Fitting a minibinder to a cupin domain

The surface of a cupin domain poses a problem of shape and solvation. Its β-strands present nonpolar side chains alongside charged groups and backbone amides, and a partner must cover the former while compensating the latter for any water it displaces. The target here is a cupin type-2 domain-containing protein from Dactylosporangium, possibly a single domain of it, and the binder is a helical miniprotein of 87 residues.

Target sequence: MGRGPNRPVGDVDVFRWDDYEGVTALPFRAMWYQVPAGGQSPEDEHPELELSIVVQGDAAVSIDGREPVDVRTGDAFLLESGERHVVHNRRPDEPLVVFSAYWHDPSEVQHG

Starting binder: RRLRVIRPNRKAVKFARKFRERIENEDDSPEALEALEVVVNYIIYEALKENFEEDDESFRALIESLEQFDSDLKRKYPELYAELESQ

This is the structural model for those sequences.
């Protein structure tokens, strides 16, 4: 299978598009990741905003320890800067596949 | 603050899955990956466009970046982008 480098995080397979030759001119960073059947991602947080699209499977996403919110194939979810998140794979029998775009917002100042 | 769940264009999501399957089966060349990026950019832009009216400054930077990225891809791969737009 002709994929770029897998850089796993815990049990999650992660394929970062910045690692592929020829795709370094993106205005944002992107990755595919796969959460194993019945598994979950490690808890993560980062300053980048992230828009994630569920390509296959059934996810539930919790932020800041709150109730998970169901996110199904075809849905997307947005993670704002610094939100602690865990992505759960609700399917016991297939991997959850997610495509994420994430970008750093250093030039933006939210008006309070 | 709560998780924003966005329902993007389902045709574009199905198209993105098809391209991902091709990459996994035989071709992860830069051209194939950029084709997938065009489709993903389209999906992300459509999803955010429906939600951007909330006047959120965090999304403004993303929208501008997606529009620039979309413009760059159209310039670099015009025939591929035209094919994706015809879905």
């Amino acid at each position: 299978m002709g994929r770029g480098p897998n850089r796993p995080v815990g049990d999650v397979d992660v394929f970062r598009w910045d690692d592929y030759e020829g795709v370094t001119a993106l205005p944002f960073r992107a990755m595919w990741y796969q959460v194993p059947a019945g598994g979950q991602s490690p808890e993560d947080e980062h300053p980048e905003l992230e828009l994630s699209i569920v390509v296959q499977g059934d996810a539930a996403v919790s932020i800041d320890g709150r109730e998970p919110v169901d996110v199904r194939t075809g849905d997307a979810f947005l993670l704002e800067s610094g939100e602690r998140h865990v992505v759960h794979n609700r399917r016991p029998d297939e991997p959850l596949v997610v495509f994420s775009a994430y970008w750093h917002d250093p030039s933006e100042v939210q008006h309070g | 603050r709560r998780l924003r769940v966005i329902r993007p264009n389902r045709k574009a999501v199905k198209f993105a899955r098809k391209f991902r399957e091709r990459i996994e089966n035989e071709d992860d060349s830069p051209e194939a990956l950029e084709a997938l990026e065009v489709v993903v950019n389209y999906i992300i832009y459509e999803a955010l466009k429906e939600n951007f009216e909330e006047d959120d400054e965090s999304f403004r930077a993303l929208i501008e970046s997606l529009e620039q990225f979309d413009s760059d891809l159209k310039r670099k791969y015009p025939e591929l982008y035209a094919e994706l737009e015809s879905q």

All structures and binding outcomes described here come from computation, not from measurement. Each design makes one or more swaps in the template, the best binder so far, and is compared with it. The first template is the starting binder, which the model cannot place on the target with confidence.

1. The design changes E to T at position 24, in the binder's first helix, where the glutamate has no reliable contacts. Its rank is essentially unchanged. The threonine version also lacks a well-defined pose, so little can be learned about the position, and the template stays.

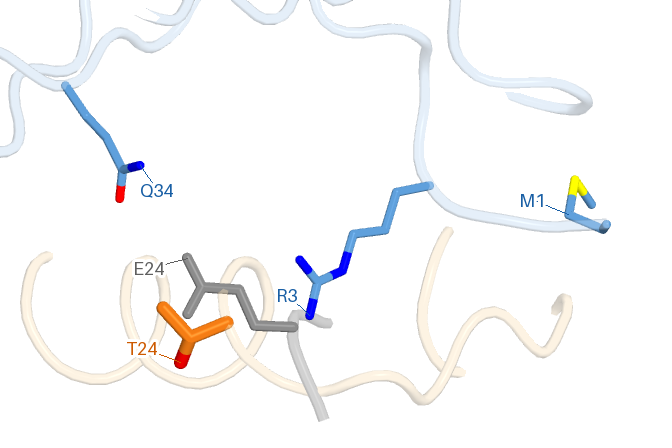
E to T at position 24 near target M1, R3 and Q34, with the old side chain gray, the new one orange and target residues blue. Dashes in these pictures mark polar contacts in a single prediction; the description keeps to bonds found in a majority of the models.

2. R to S at position 1, the binder's N-terminus, accompanies E to K at position 37, in the second helix. Neither old residue has a settled place on the target. The result is a large predicted gain, and this design becomes the template. A defined pose emerges, with binder K37 against target V23 and L26, and binder S1 grazing target I63, D64, R66 and E83. Lysine's methylene chain may suit the nonpolar loop residues, and losing the arginine may ease repulsion from target R66, but the two effects cannot be separated.

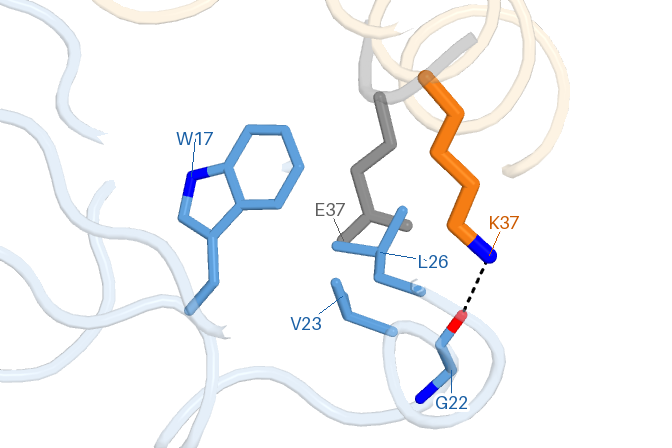
E to K at position 37, with target W17, G22, V23 and L26.

3. The swaps are P to L at position 8, in the N-terminal loop, and A to G at position 16, in the first helix. The proline rests on target G74 and D75, while the alanine brushes target V55. Predicted affinity holds steady, and the template is retained. The leucine reaches target I53, G74 and A76 and forms a backbone hydrogen bond with G74, whereas the glycine makes no lasting contact. A gain at one position may offset a loss at the other.

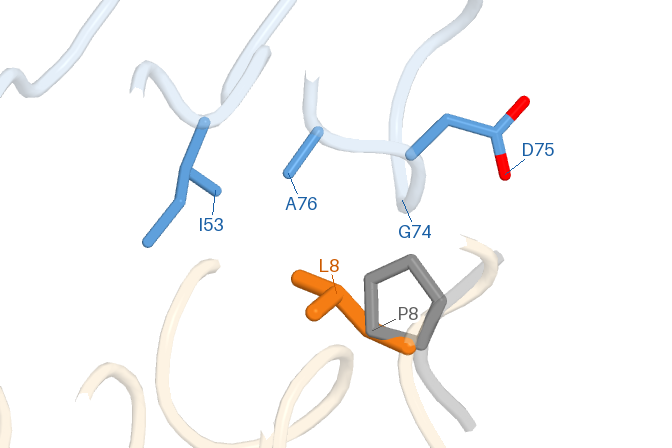
P to L at position 8, with target I53, G74, D75 and A76.

4. L to V at position 3 is paired with E to D at position 24. The leucine sits among target V61, I63, V69 and F77, and the glutamate only skims target R3 and Q34. This design ranks lower and is set aside. The aspartate forms a salt bridge with target R3, but the shorter valine no longer reaches F77. An underfilled hydrophobic pocket is a plausible cause, although neither swap is tested alone.

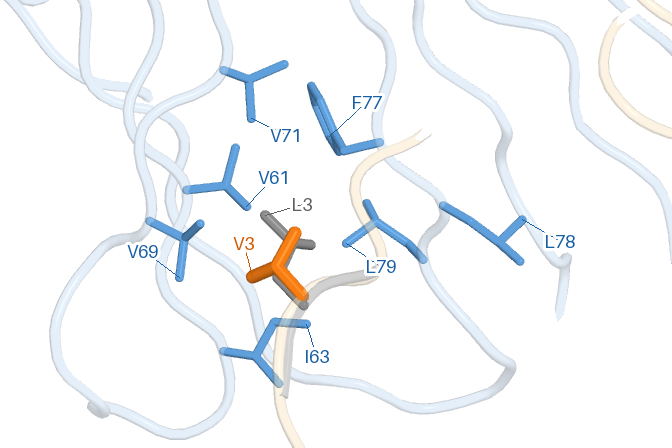
L to V at position 3, with target V61, I63, V69 and F77.

5. This design combines S to M at position 1, R to F at position 4 and I to F at position 43, in the second helix. The serine lies loosely near target I63 and R66, and the isoleucine touches target I53. The arginine lies against target L78, pairs with its backbone and forms a salt bridge to target E80. The swaps are predicted to destabilize the complex severely and are discarded. No dependable pose remains. Loss of the salt bridge or crowding at position 43 could be responsible, but the contacts cannot settle it.

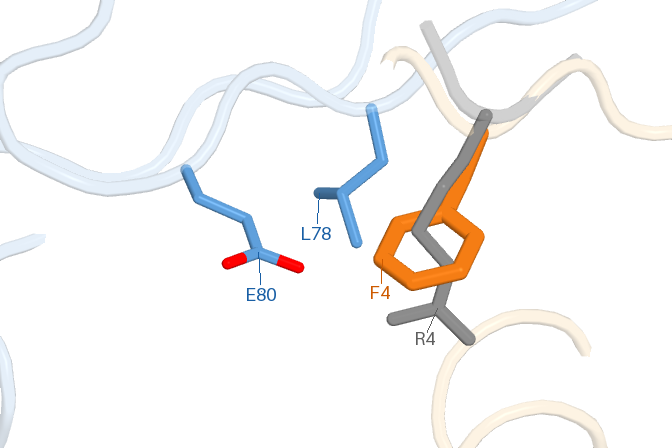
R to F at position 4, with target L78 and E80.

6. In the loop after the second helix, the swap is S to R at position 58, where the serine hydrogen-bonds to target D105. The ranking scarcely moves, and the template stands. The arginine lies along D105 and makes a salt bridge with target E80. One polar interaction replaces another, apparently at equal value.

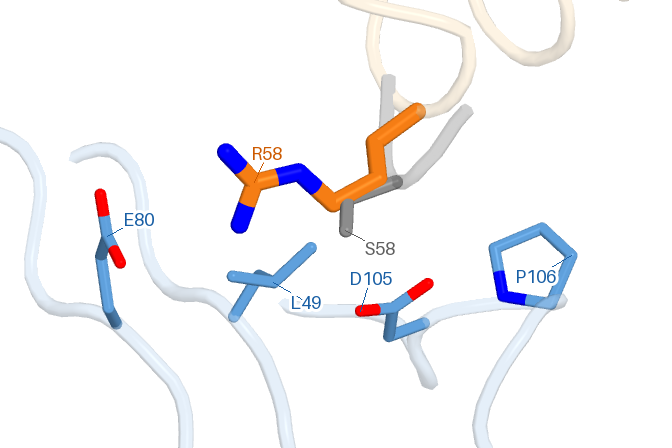
S to R at position 58, with target L49, E80, D105 and P106.

7. R to Q at position 17, in the first helix, comes with A to K at position 47, in the second. The arginine lightly touches target V55 and T73, and the alanine has no persistent contact. Predicted affinity decreases, so neither swap is kept. The glutamine settles against target V55 and hydrogen-bonds to its backbone, while the lysine finds no steady partner. These contacts do not explain the loss.

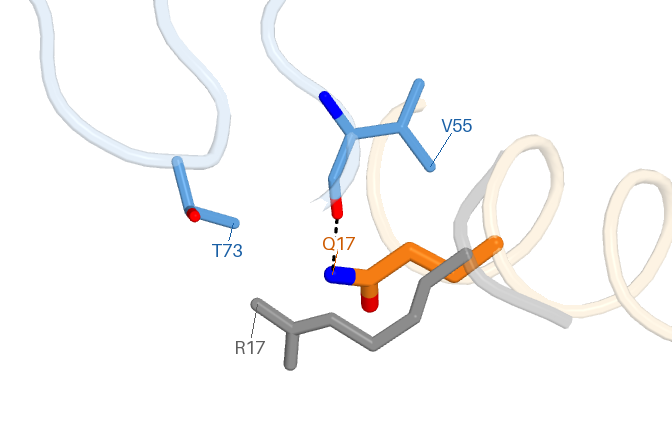
R to Q at position 17, with target V55 and T73.

8. The swaps are A to L at position 16 and L to F at position 33, in the second helix. The alanine just reaches target V55, and the leucine contacts target M1 and V23. Together they are predicted to boost binding greatly, and the design becomes the template. Binder L16 spans target W32, I53, V55 and F99, while binder F33 meets target W17, Y20 and V23. Both larger side chains probably bury nonpolar surface that was poorly covered, though the credit cannot be divided.

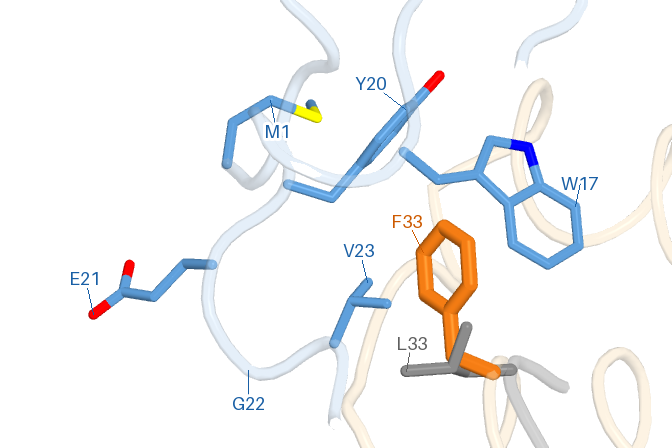
L to F at position 33, with target M1, W17, Y20 and V23.

9. The charge is reversed by E to R at position 57, a loop residue that skims target P106 and S107. There is no appreciable predicted change, and the template remains. The arginine only grazes S107, suggesting that this position is too peripheral for its charge to matter.

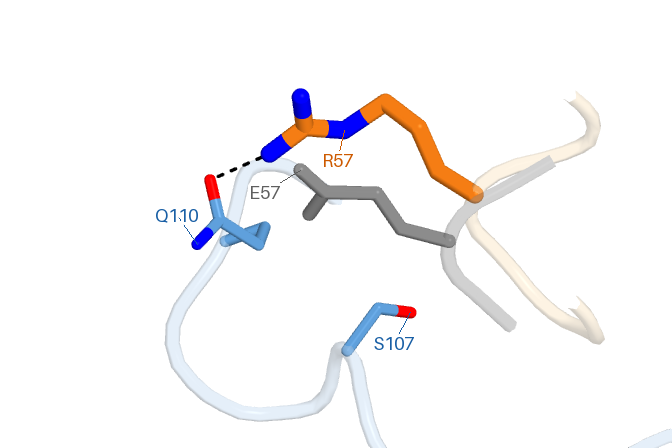
E to R at position 57, with target S107 and Q110.

10. L to F at position 36, in the second helix, joins L to R at position 62, in the third. The first leucine lies against target W17 and W32, the second against target P27 and W103. The outcome is a predicted loss, and both leucines stay. The phenylalanine adds target F99 to its contacts, but the arginine turns to target D105 and P106. Uncovering the proline and tryptophan rings may be the cost, or the phenylalanine may be too bulky.

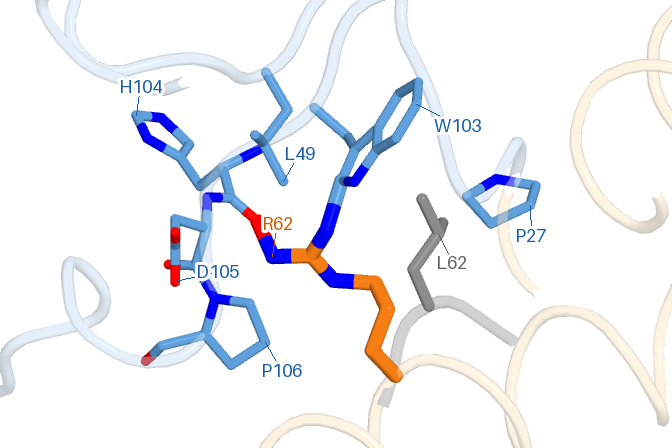
L to R at position 62, with target P27, W103, D105 and P106.

11. Two loop residues change, I to F at position 6 and D to F at position 28. The isoleucine pairs with target A76 through the backbone, and the aspartate is in faint contact with target R3. The design ranks below the template and is dropped. Binder F6 keeps the pairing and rests on target L51 and A76, and binder F28 meets target Y20. However, binder R10 loses its salt bridge to target D75 and binder E34 its hydrogen bond to target T24, so the added bulk may displace neighbouring contacts.

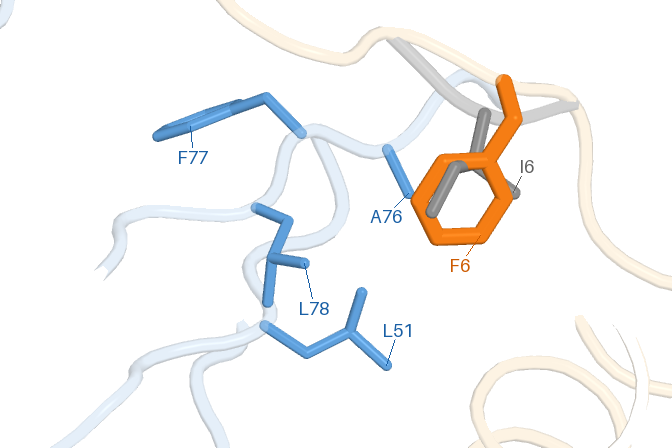
I to F at position 6, with target L51, A76, F77 and L78.

12. L to I at position 16 is combined with E to Q at position 57. The leucine covers target W32, I53, V55 and F99, while the glutamate brushes target P106 and S107. The pair is predicted to diminish binding and is not carried forward. The isoleucine retains only V55, and the glutamine has no stable contact. Since position 57 tolerates even a charge reversal, the likelier cause is isoleucine, whose β-branched shape does not reproduce leucine's reach.

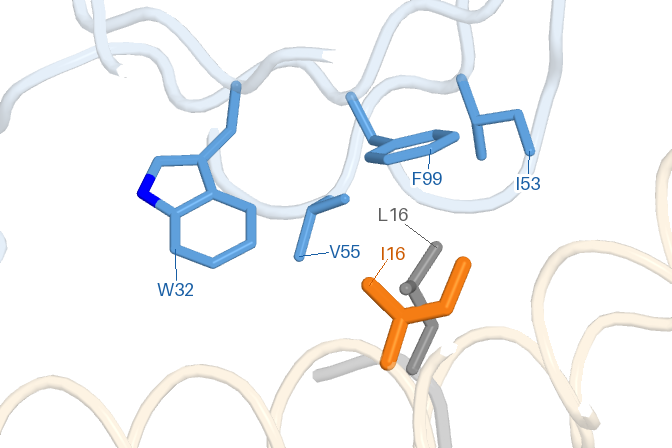
L to I at position 16, with target W32, I53, V55 and F99.

13. The second helix receives E to S at position 34 and I to Y at position 43. The glutamate hydrogen-bonds to target T24, and the isoleucine abuts target I53. Predicted affinity falls, leaving the template in place. The serine loses the hydrogen bond. The tyrosine still touches I53, but binder R10 lets go of target G74 and D75. Both designs with a ring at position 43 rank lower, which hints at limited room, though each carries other swaps.

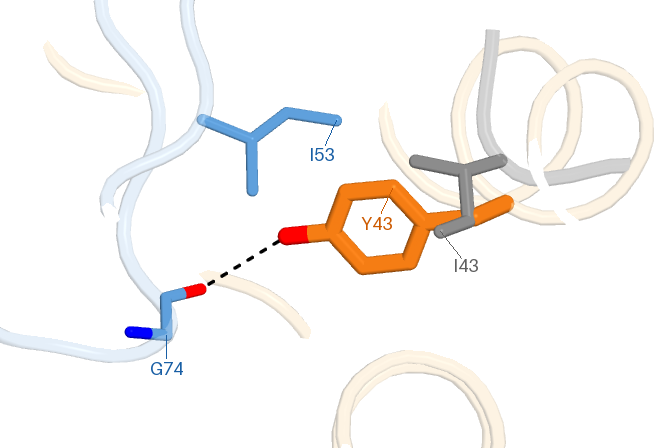
I to Y at position 43, with target I53 and G74.

14. The swap is V to A at position 40, where the second helix faces target W17, F28 and F99. It is predicted to stabilize the complex, and the design becomes the template. The alanine keeps W17 and F99 but gives up F28. Nearby contacts shift, with binder P8 reaching target I53 as binder L16 withdraws from target I53 and V55. A smaller side chain with greater helix propensity may let the helix seat more comfortably against the rings.

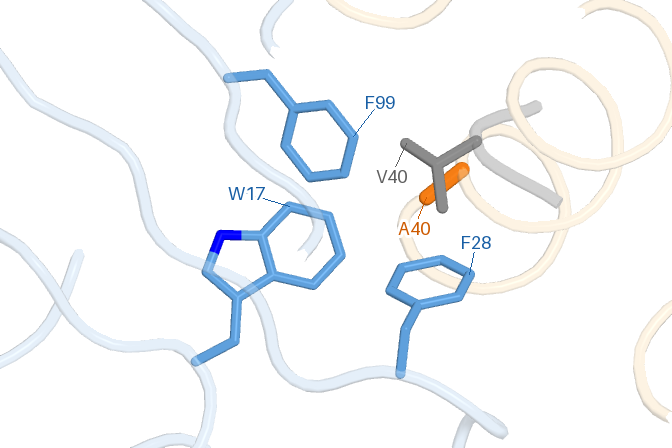
V to A at position 40, with target W17, F28 and F99.

15. F to I at position 52, in a loop, accompanies S to T at position 65, in the third helix. The phenylalanine leans on target L78 and the serine on target P27. The design ranks level with the template, which is kept. The isoleucine only brushes L78, and the threonine stays on P27. Both positions seem to allow modest changes in size, unless their effects cancel.

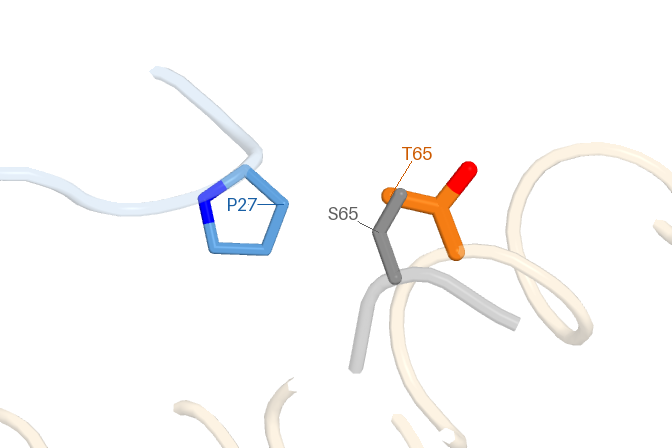
S to T at position 65, with target P27.

16. The swap is E to K at position 24, where the glutamate now lies against target R3 and forms a salt bridge with it. A predicted loss follows, and the glutamate stays. The lysine has no steady contact, and binder E34 loses its hydrogen bonds to target T24. The likely reason is that an ion pair gives way to like charges, in a pairing that is not established when threonine is tried in design 1.

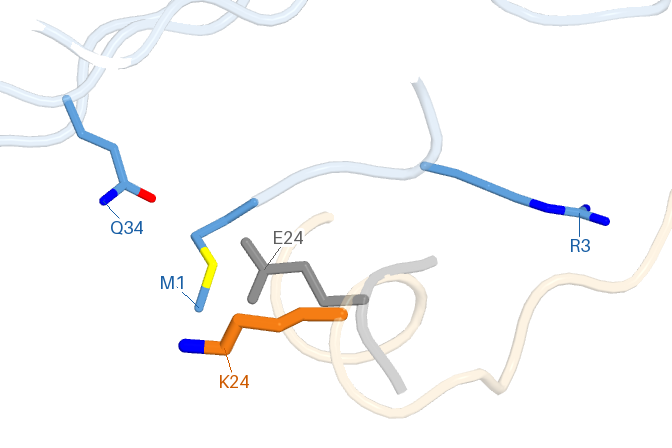
E to K at position 24, with target M1, R3 and Q34.

17. The design makes F to Y at position 33 and L to I at position 66, in the third helix. The phenylalanine contacts target Y20, and the leucine covers target P27 and F28. Predicted affinity is about the same, so the template is unchanged. The tyrosine keeps Y20 and hydrogen-bonds to the backbone of target G2, while the isoleucine preserves the leucine's contacts. The new hydrogen bond may only repay the cost of desolvating the hydroxyl.

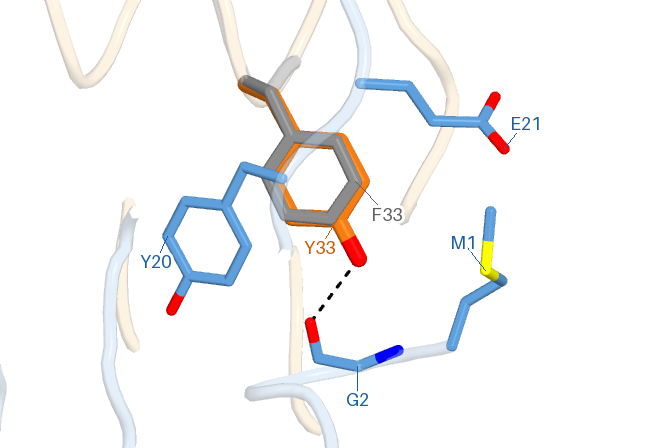
F to Y at position 33, with target M1, G2, Y20 and E21.

18. The swaps are R to Y at position 20, in the first helix, S to R at position 58 and L to F at position 73, in the third helix. The arginine contacts target W32 and V97 and hydrogen-bonds to target Q34, but lies near the like charge of target R3. The serine hydrogen-bonds to target D105, and the leucine grazes target T24. The design ranks higher and becomes the template. Binder Y20 keeps the W32, V97 and Q34 contacts, lies against target R3 and hydrogen-bonds to it through the backbone. Binder R58 meets target L49 and forms a salt bridge with target E80, while binder F73 just touches target L26. Relief of repulsion at position 20 is the most plausible cause, since the swap at 58 is neutral in design 6, but it is not isolated.

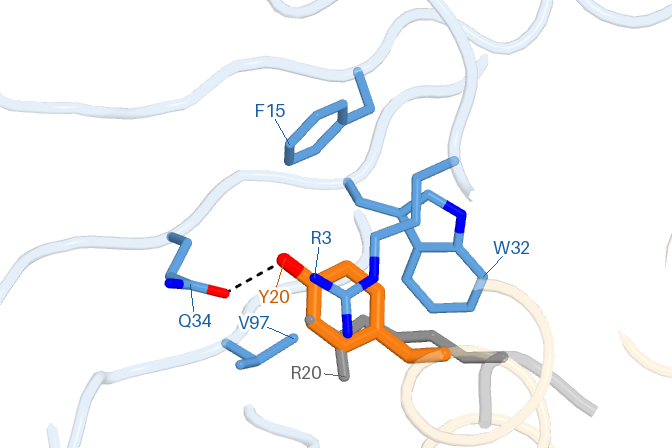
R to Y at position 20, with target R3, F15, W32, Q34 and V97.

Design 18 is the best overall and ranks far above the starting binder, with a confidently predicted interface. It carries forward S1, L16, Y20, F33, K37, A40, R58 and F73.

Final binder: SRLRVIRPNRKAVKFLRKFYERIENEDDSPEAFEALKVVANYIIYEALKENFEEDDERFRALIESLEQFDSDFKRKYPELYAELESQ

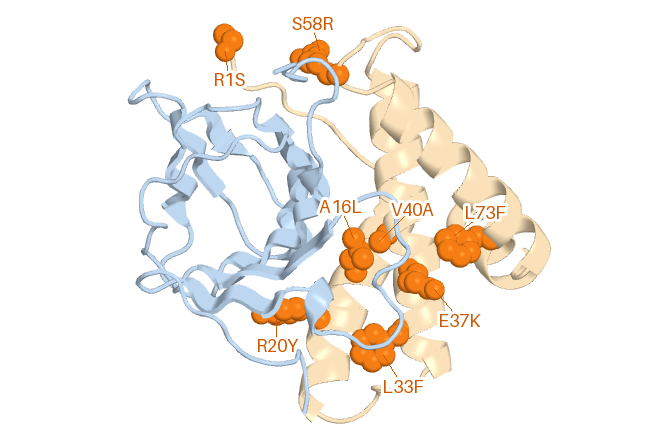
The whole final complex, with the target pale blue, the binder pale orange and the side chains that differ from the start as orange spheres.

The predictions favor a binder that covers this target's nonpolar face with closely sized side chains. Leucine at binder position 16 reaches target W32, V55 and F99, an aromatic ring at 33 meets target Y20 and V23, and a small alanine at 40 fits against target W17 and F99. Aliphatic residues at binder positions 36, 43 and 44 extend this core, while binder L62, L66 and F69 gather around target P27. The N-terminal loop pairs with the backbone of target A76 and L78 through positions 4 and 6, with binder L3 in the pocket beside target F77.

Around this core, the favored arrangement places glutamate at binder position 24 and tyrosine at 20 beside target R3, arginines at 7 and 10 near target D75, and lysine at 37 across target V23 and L26. The clearest things to avoid are a positive charge at 24 and the extra bulk of valine at 40. Evidence from combined swaps also argues, less firmly, against β-branched residues at 3 and 16, rings at 6 and 43, and arginine at 62. An added hydrogen bond or salt bridge is not by itself enough to raise predicted affinity.